Designing a minibinder against a bacterial SnoaL-like domain-containing protein

Target sequence: MKKLFFLLSALMLISFESTAQKSESEKKAIATVLDNWHKDAAEGNFDKYFGAMSDESIFIGTDATENWNKKQFIDFAKPYFDKGRAWDFKPVERHIYMDPSGKIAWFDELLDTWMKICRGSGVMVKEGKVWKVKHYVLSMTVPNDDVKDVIKIIAPKEDAQLQQIKSSK

Starting binder, 75 residues: SAEERFMAAFERYVDAMDIAESTDSSAIRSIAMLAAFDALDEMERISPGGGNLWILYQLRWDAERTEREFRDANQ

A model of the two together, with the target as the first chain:
Amino acid sequence: MKKLFFLLSALMLISFESTAQKSESEKKAIATVLDNWHKDAAEGNFDKYFGAMSDESIFIGTDATENWNKKQFIDFAKPYFDKGRAWDFKPVERHIYMDPSGKIAWFDELLDTWMKICRGSGVMVKEGKVWKVKHYVLSMTVPNDDVKDVIKIIAPKEDAQLQQIKSSK
Amino acid sequence: SAEERFMAAFERYVDAMDIAESTDSSAIRSIAMLAAFDALDEMERISPGGGNLWILYQLRWDAERTEREFRDANQ
Repeated sequence: MKKLFFLLSALMLISFESTAQKSESEKKAIATVLDNWHKDAAEGNFDKYFGAMSDESIFIGTDATENWNKKQFIDFAKPYFDKGRAWDFKPVERHIYMDPSGKIAWFDELLDTWMKICRGSGVMVKEGKVWKVKHYVLSMTVPNDDVKDVIKIIAPKEDAQLQQIKSSK
Repeated sequence: SAEERFMAAFERYVDAMDIAESTDSSAIRSIAMLAAFDALDEMERISPGGGNLWILYQLRWDAERTEREFRDANQ
């Protein structure tokens, strides 16, 4: 009786530690996939870059008109990747969150870019043993102190875009 | 078409940057960088819109960084 209780308690403790370590290991694997994903764009590695994205992935660019499935994103990017002259975004901060299944994660990151600080946000899915980008949203960030000036610049174009979007519904 | 002219200018940009990054000659490098910026200016004038305009600004950023690195290496 007492020996069985100690054995079951030890197995429960080992199982808990294994689960926590697996979650941190999975977050490290996800971070590596995302770091390589950005590096592959900077190096023009087409097959690696798009191979890290799921087949049903969505890429959403900084322009309000840019909502691309994988084929659309490939069609845009391929001429630049083929010449090794795509984009070079450097991650400088990231947070990764996992669901209880361990097969879905979401994240946010800050990127050093030609647009200054962008926020990337998205969803990772585990396909077999490999993490892939399922959804990615890239947004420019605006310091609160500069919001009024930015609004002045973008309002004429975005007011027209909003009218077009509303009328197409 | 505007897209074909844009891609042709992009090819000129790539050729110029490849020369600038591979040459030992400061004079050839300077000429190549001018050619790269001329190609970027042509791409901007053509500008077919959309994502092509966005990537143009990335390419200009890259060229400006490369030129700064050449200046710093000469110090």

The binder's first and third helices face a site made of a target helix carrying F76, P79, Y80 and K83, and loops carrying R85 to F89, W114 and M115. The site mixes aromatic rings with charged side chains. All structures and outcomes here are computed predictions, not measurements. Each trial alters the best design so far and is compared with it, and only improvements are carried forward.

Binder F6 grazes target Y80, while binder F10 rests against target Y80, K83 and R85. Would you expect F6→I + F10→M to help the binder engage? No, it should hinder engagement greatly. No reliable bound arrangement emerges. Lost aromatic packing is a plausible cause, though neither replacement can be blamed alone.

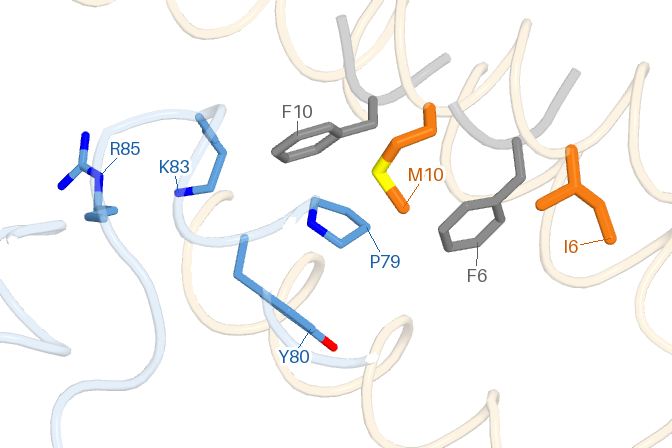
F6→I + F10→M near target P79, Y80, K83 and R85, with old side chains gray, new ones orange and target residues blue. Each close-up shows one of several predicted models, with close polar atoms joined by dashes; the text goes by what most predictions agree on, which may be fewer bonds.

Binder N52 hydrogen-bonds to target Y80. Does N52→L confer improved recognition? No, predicted recognition worsens sharply. Leucine only brushes target F76 and Y80, and binder M7 loses its packing against that tyrosine. The hydrogen bond, which leucine's side chain cannot make, probably helps seat the binder.

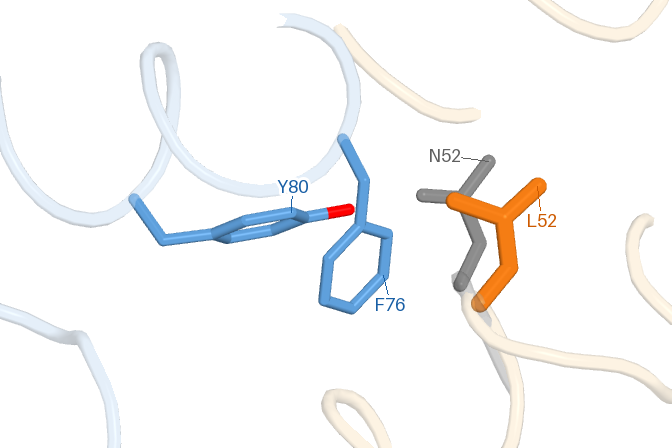
N52→L beside target F76 and Y80.

Binder E21 forms a salt bridge with target R85. Gain, loss or no change from E21→D? A predicted loss. Aspartate holds no steady contact with the target. It keeps the charge but is one carbon shorter, so reach seems to matter.

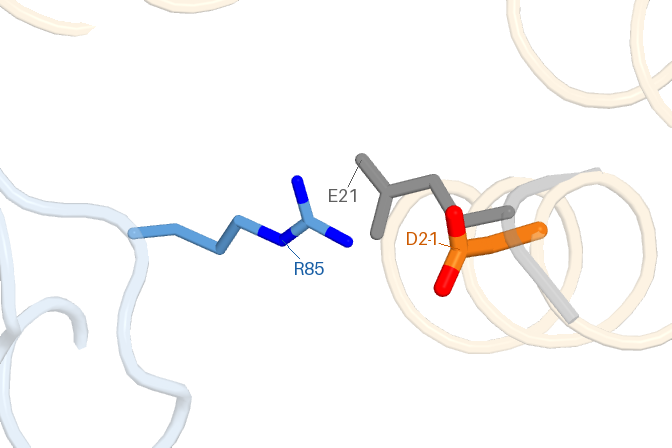
E21→D with target R85.

Binder D62 makes only glancing contact with target A86. Would you expect D62→I to help? No, it should hinder engagement. The contact stays marginal, while binder I55 trades target A86 for F76 and binder Q58 loses its hydrogen bond to the backbone of target D88. The branched, nonpolar side chain may unsettle its neighbors.

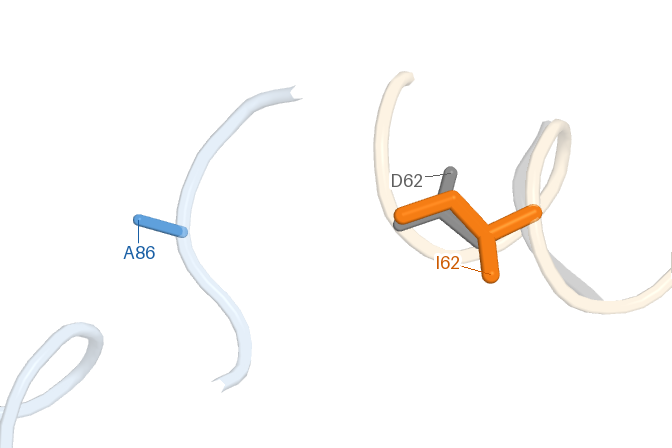
D62→I with target A86.

Binder M7 lies against target P79 and Y80, and binder R65 pairs with the charge of target D88. Does M7→V + R65→Y improve recognition? No, modelled recognition is far worse. The binder cannot be placed with confidence. Shorter reach at position 7, removal of the salt bridge, or both could be responsible.

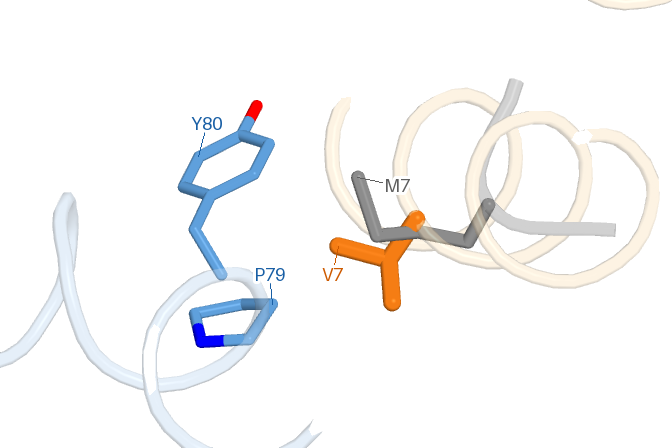
M7→V beside target P79 and Y80.

Binder W61 leans on target W114. Gain, loss or no change from W61→Y? A predicted gain, and Y61 is carried forward. Tyrosine meets the same tryptophan, so the contacts do not explain the improvement. Perhaps a smaller side chain fits more easily here.

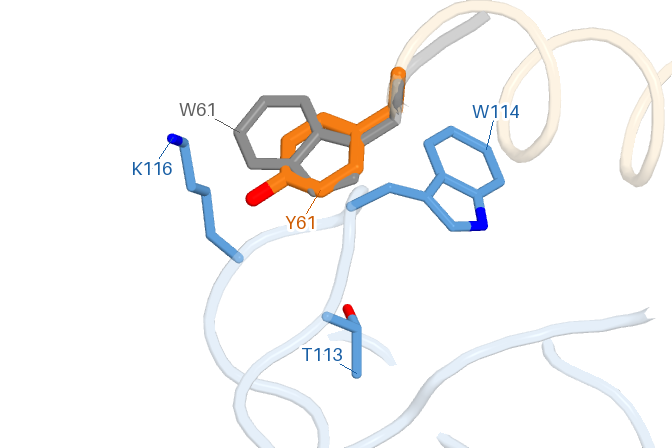
W61→Y near target T113, W114 and K116.

Binder I55 sits among target Y80, A86 and W87. Would you expect I55→M to help the binder engage? Yes, it should help, and M55 joins Y61 in the best design so far. Methionine keeps those partners and adds target F76. Its long, flexible chain probably follows this largely aromatic surface better than branched isoleucine does.

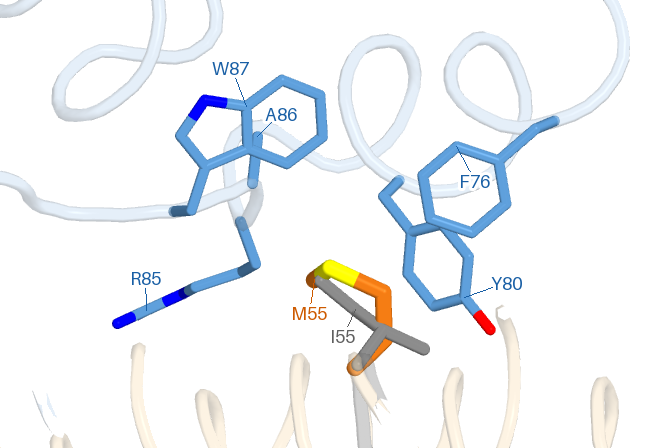
I55→M among target F76, Y80, R85, A86 and W87.

Binder F10 covers target Y80, K83 and R85, and binder D18 forms a salt bridge with that arginine. Does F10→G + D18→H confer improved recognition? No, predicted recognition falls steeply. No convincing complex forms. Glycine removes the ring and tends to loosen helices, while histidine gives up the negative charge, so either could contribute.

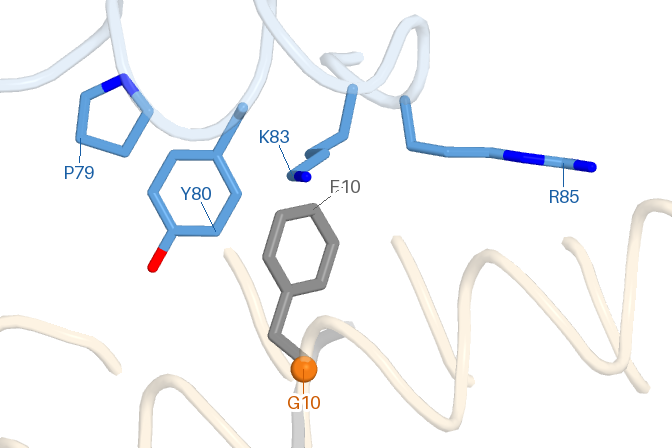
F10→G, laid onto the earlier design's pose, near target P79, Y80, K83 and R85.

Binder M55 contacts target F76, Y80, A86 and W87. Gain, loss or no change from M55→L? A computed loss, so methionine stays. Leucine touches the same residues, leaving the difference unexplained by contacts alone. As with isoleucine, a branched shape may fit less comfortably.

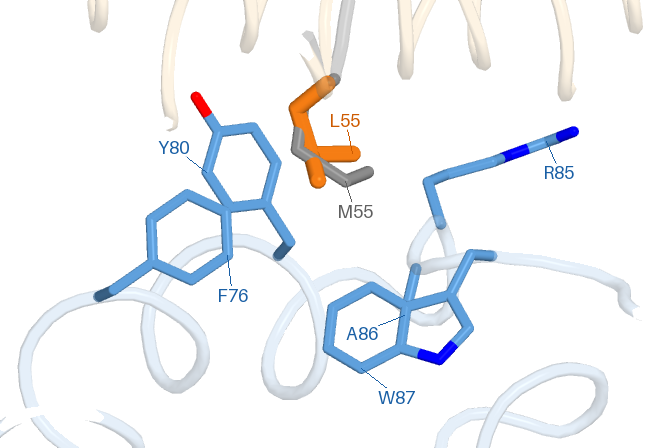
M55→L among target F76, Y80, R85, A86 and W87.

Binder M7 meets target P79 and Y80, and binder Y61 meets target W114. Would you expect M7→N + Y61→K to help? No, it should hinder engagement severely. The binder's position becomes uncertain. Both replacements put polar groups near nonpolar ring surfaces, which is probably costly, but their effects cannot be separated.

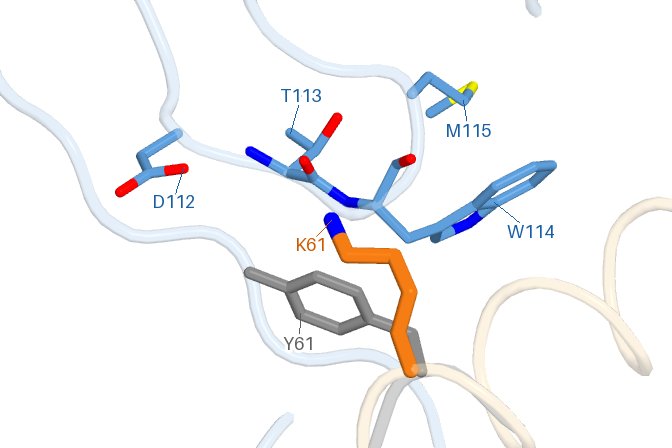
Y61→K, superimposed on the earlier design's pose, near target D112, T113, W114 and M115.

Binder Q58 lies against target W87 and W114 and hydrogen-bonds to the backbone of target D88, while binder L59 touches target R85. Does Q58→V + L59→Q improve recognition? No, recognition is predicted to be much poorer. There is no dependable complex to inspect. Valine cannot supply that hydrogen bond and glutamine makes a nonpolar contact polar, and either might hurt.

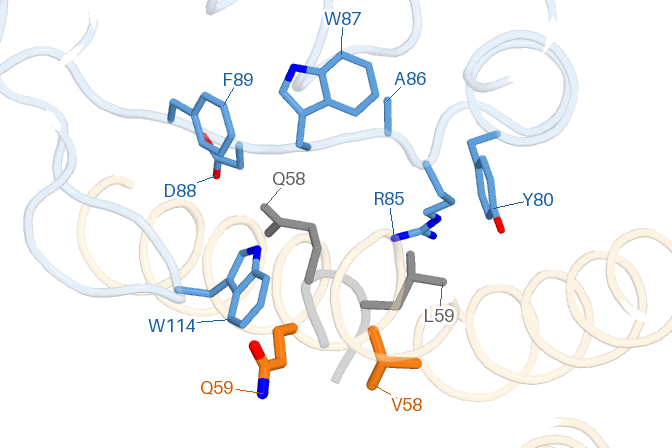
Q58→V + L59→Q, laid onto the earlier design's pose, with target residues including R85, W87, D88 and W114.

Binder W54 nestles among target W87, F89, W114 and M115, and binder R65 bridges to target D88. Gain, loss or no change from W54→K + R65→Y? A large predicted loss. Lysine still touches target W114 and gains a hydrogen bond to target T62 and a salt bridge to target E66. Binder Y65 finds no steady partner, and binder L59 leaves target R85. The new polar contacts apparently cannot repay the combined losses.

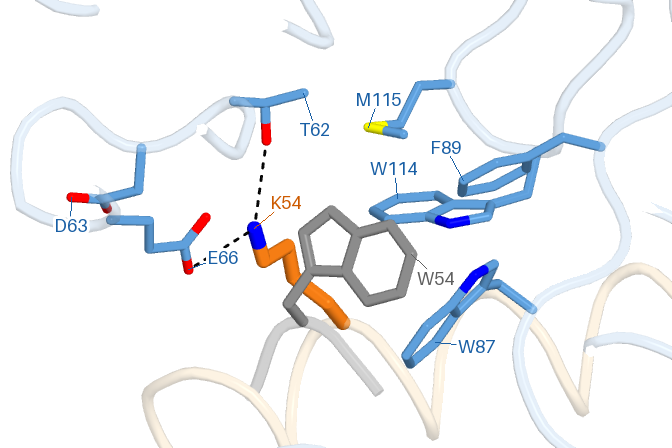
W54→K with target residues including T62, E66, W87, F89, W114 and M115.

Binder V14 rests on target K83 and R85. Would you expect V14→L to help the binder engage? No, it should be a major hindrance. Leucine keeps both partners, but binder F10 and L59 lose their packing against target R85, as does binder E11 against target K83. The extra bulk may wedge the surfaces apart.

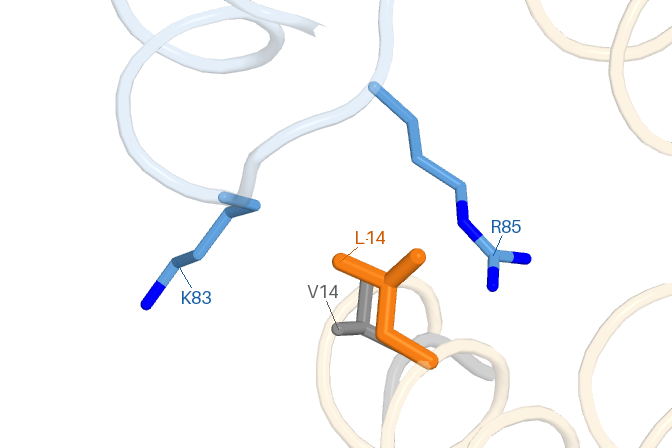
V14→L beside target K83 and R85.

Binder M17 skims target R85, while binder M55 sits against target F76, Y80, A86 and W87. Does M17→Y + M55→D confer improved recognition? No, computed recognition worsens greatly. No trustworthy placement is found. Burying a charge among aromatic rings is a likely penalty, although the tyrosine may also contribute.

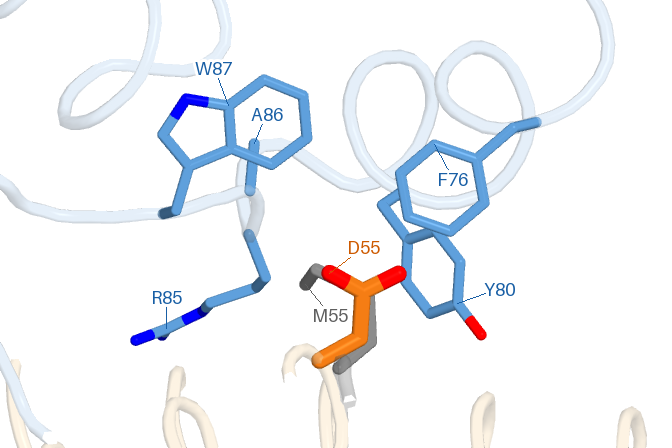
M55→D, superimposed on the earlier design's pose, among target F76, Y80, R85, A86 and W87.

Binder M7 touches target P79 and Y80, and binder L59 touches target R85. Gain, loss or no change from M7→F + L59→F? A predicted gain, and both replacements are carried forward. Binder F7 keeps the methionine's partners, and F59 reaches target Y80 and A86 as well as R85. Binder F6 now settles against target Y80, though binder F10 loses target R85. Fuller aromatic packing around the tyrosine may explain the gain, which belongs to the pair.

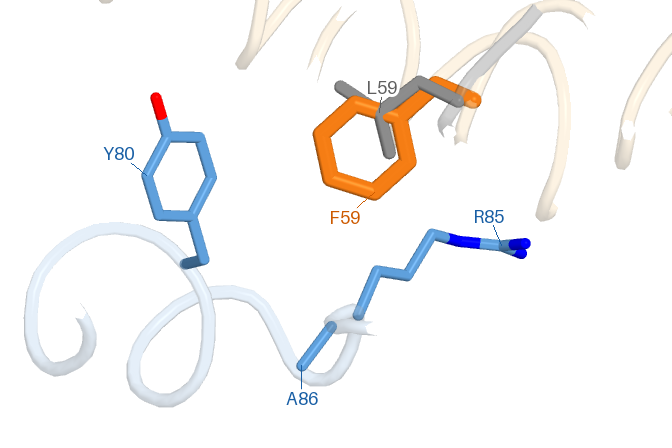
L59→F near target Y80, R85 and A86.

Binder F7 lies against target P79 and Y80. Would you expect F7→W to help? No, predicted engagement is about the same, so F7 stays. Tryptophan keeps both partners, while binder F6 loses its packing against target Y80. The larger ring seems to be tolerated without adding anything overall.

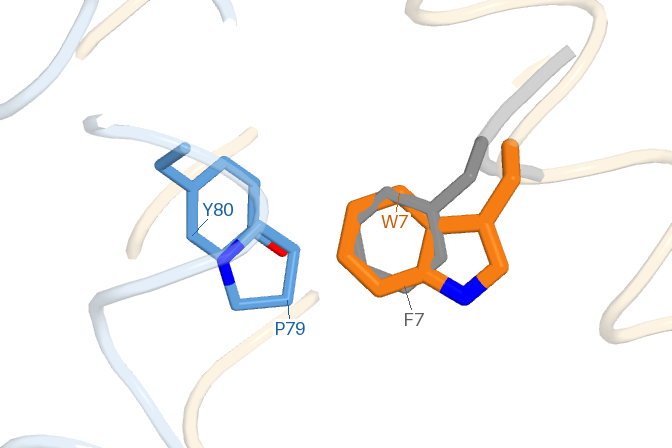
F7→W beside target P79 and Y80.

Binder Y57 and Y61 both lean on target W114. Does Y57→M + Y61→A improve recognition? No, modelled recognition is essentially unaffected, and the tyrosines stay. Both new residues still touch the tryptophan. Binder Q58 now hydrogen-bonds to target W114 and the A86 backbone in place of the D88 backbone. Binder F10 regains target R85, while binder F6 and F59 lose target Y80 and A86, respectively. These shifts may balance out, and neither ring appears essential.

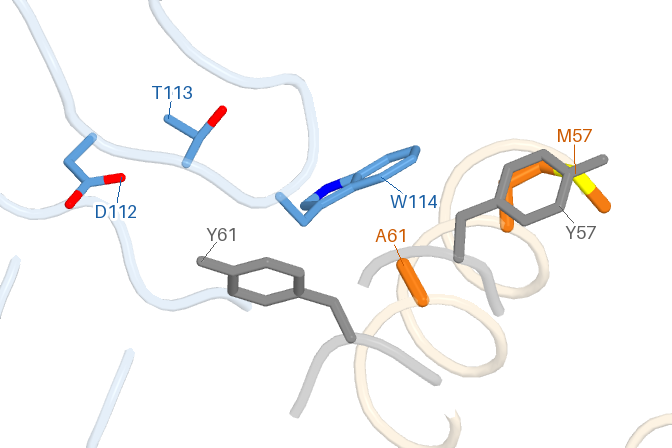
Y57→M + Y61→A near target D112, T113 and W114.

The best design overall carries M7→F + I55→M + L59→F + W61→Y. It has a confidently modelled interface and is predicted to bind far better than the starting design.

Final sequence: SAEERFFAAFERYVDAMDIAESTDSSAIRSIAMLAAFDALDEMERISPGGGNLWMLYQFRYDAERTEREFRDANQ

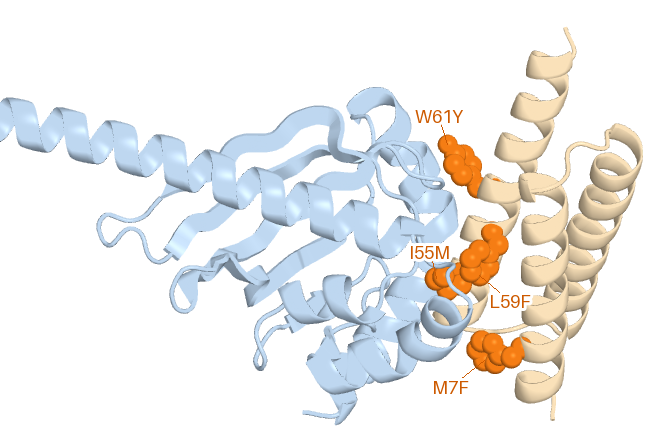
The whole final complex, with the target pale blue, the binder pale orange and side chains that differ from the start as orange spheres.

The predictions favor a binder that surrounds target Y80 with aromatic rings, here phenylalanines at binder positions 6, 7, 10 and 59, although the evidence for them comes from paired replacements. Tryptophan serves about equally at 7. Binder position 55 does better with flexible methionine than with isoleucine or leucine. Binder W54 covers the patch around target W87 and W114, while nearby positions 57 and 61 seem more forgiving, with tyrosine preferred over tryptophan at 61.

Around this core, the predictions favor keeping binder N52 for its hydrogen bond to target Y80, binder E21 for its reach to target R85, a compact valine at 14, and aspartate over isoleucine at 62. Paired trials also suggest keeping binder D18 opposite target R85, and binder Q58 and R65 opposite target D88. They argue against added bulk at 14, a shorter acid at 21, and polar or charged side chains at the binder's packing positions 7, 54, 55 and 59.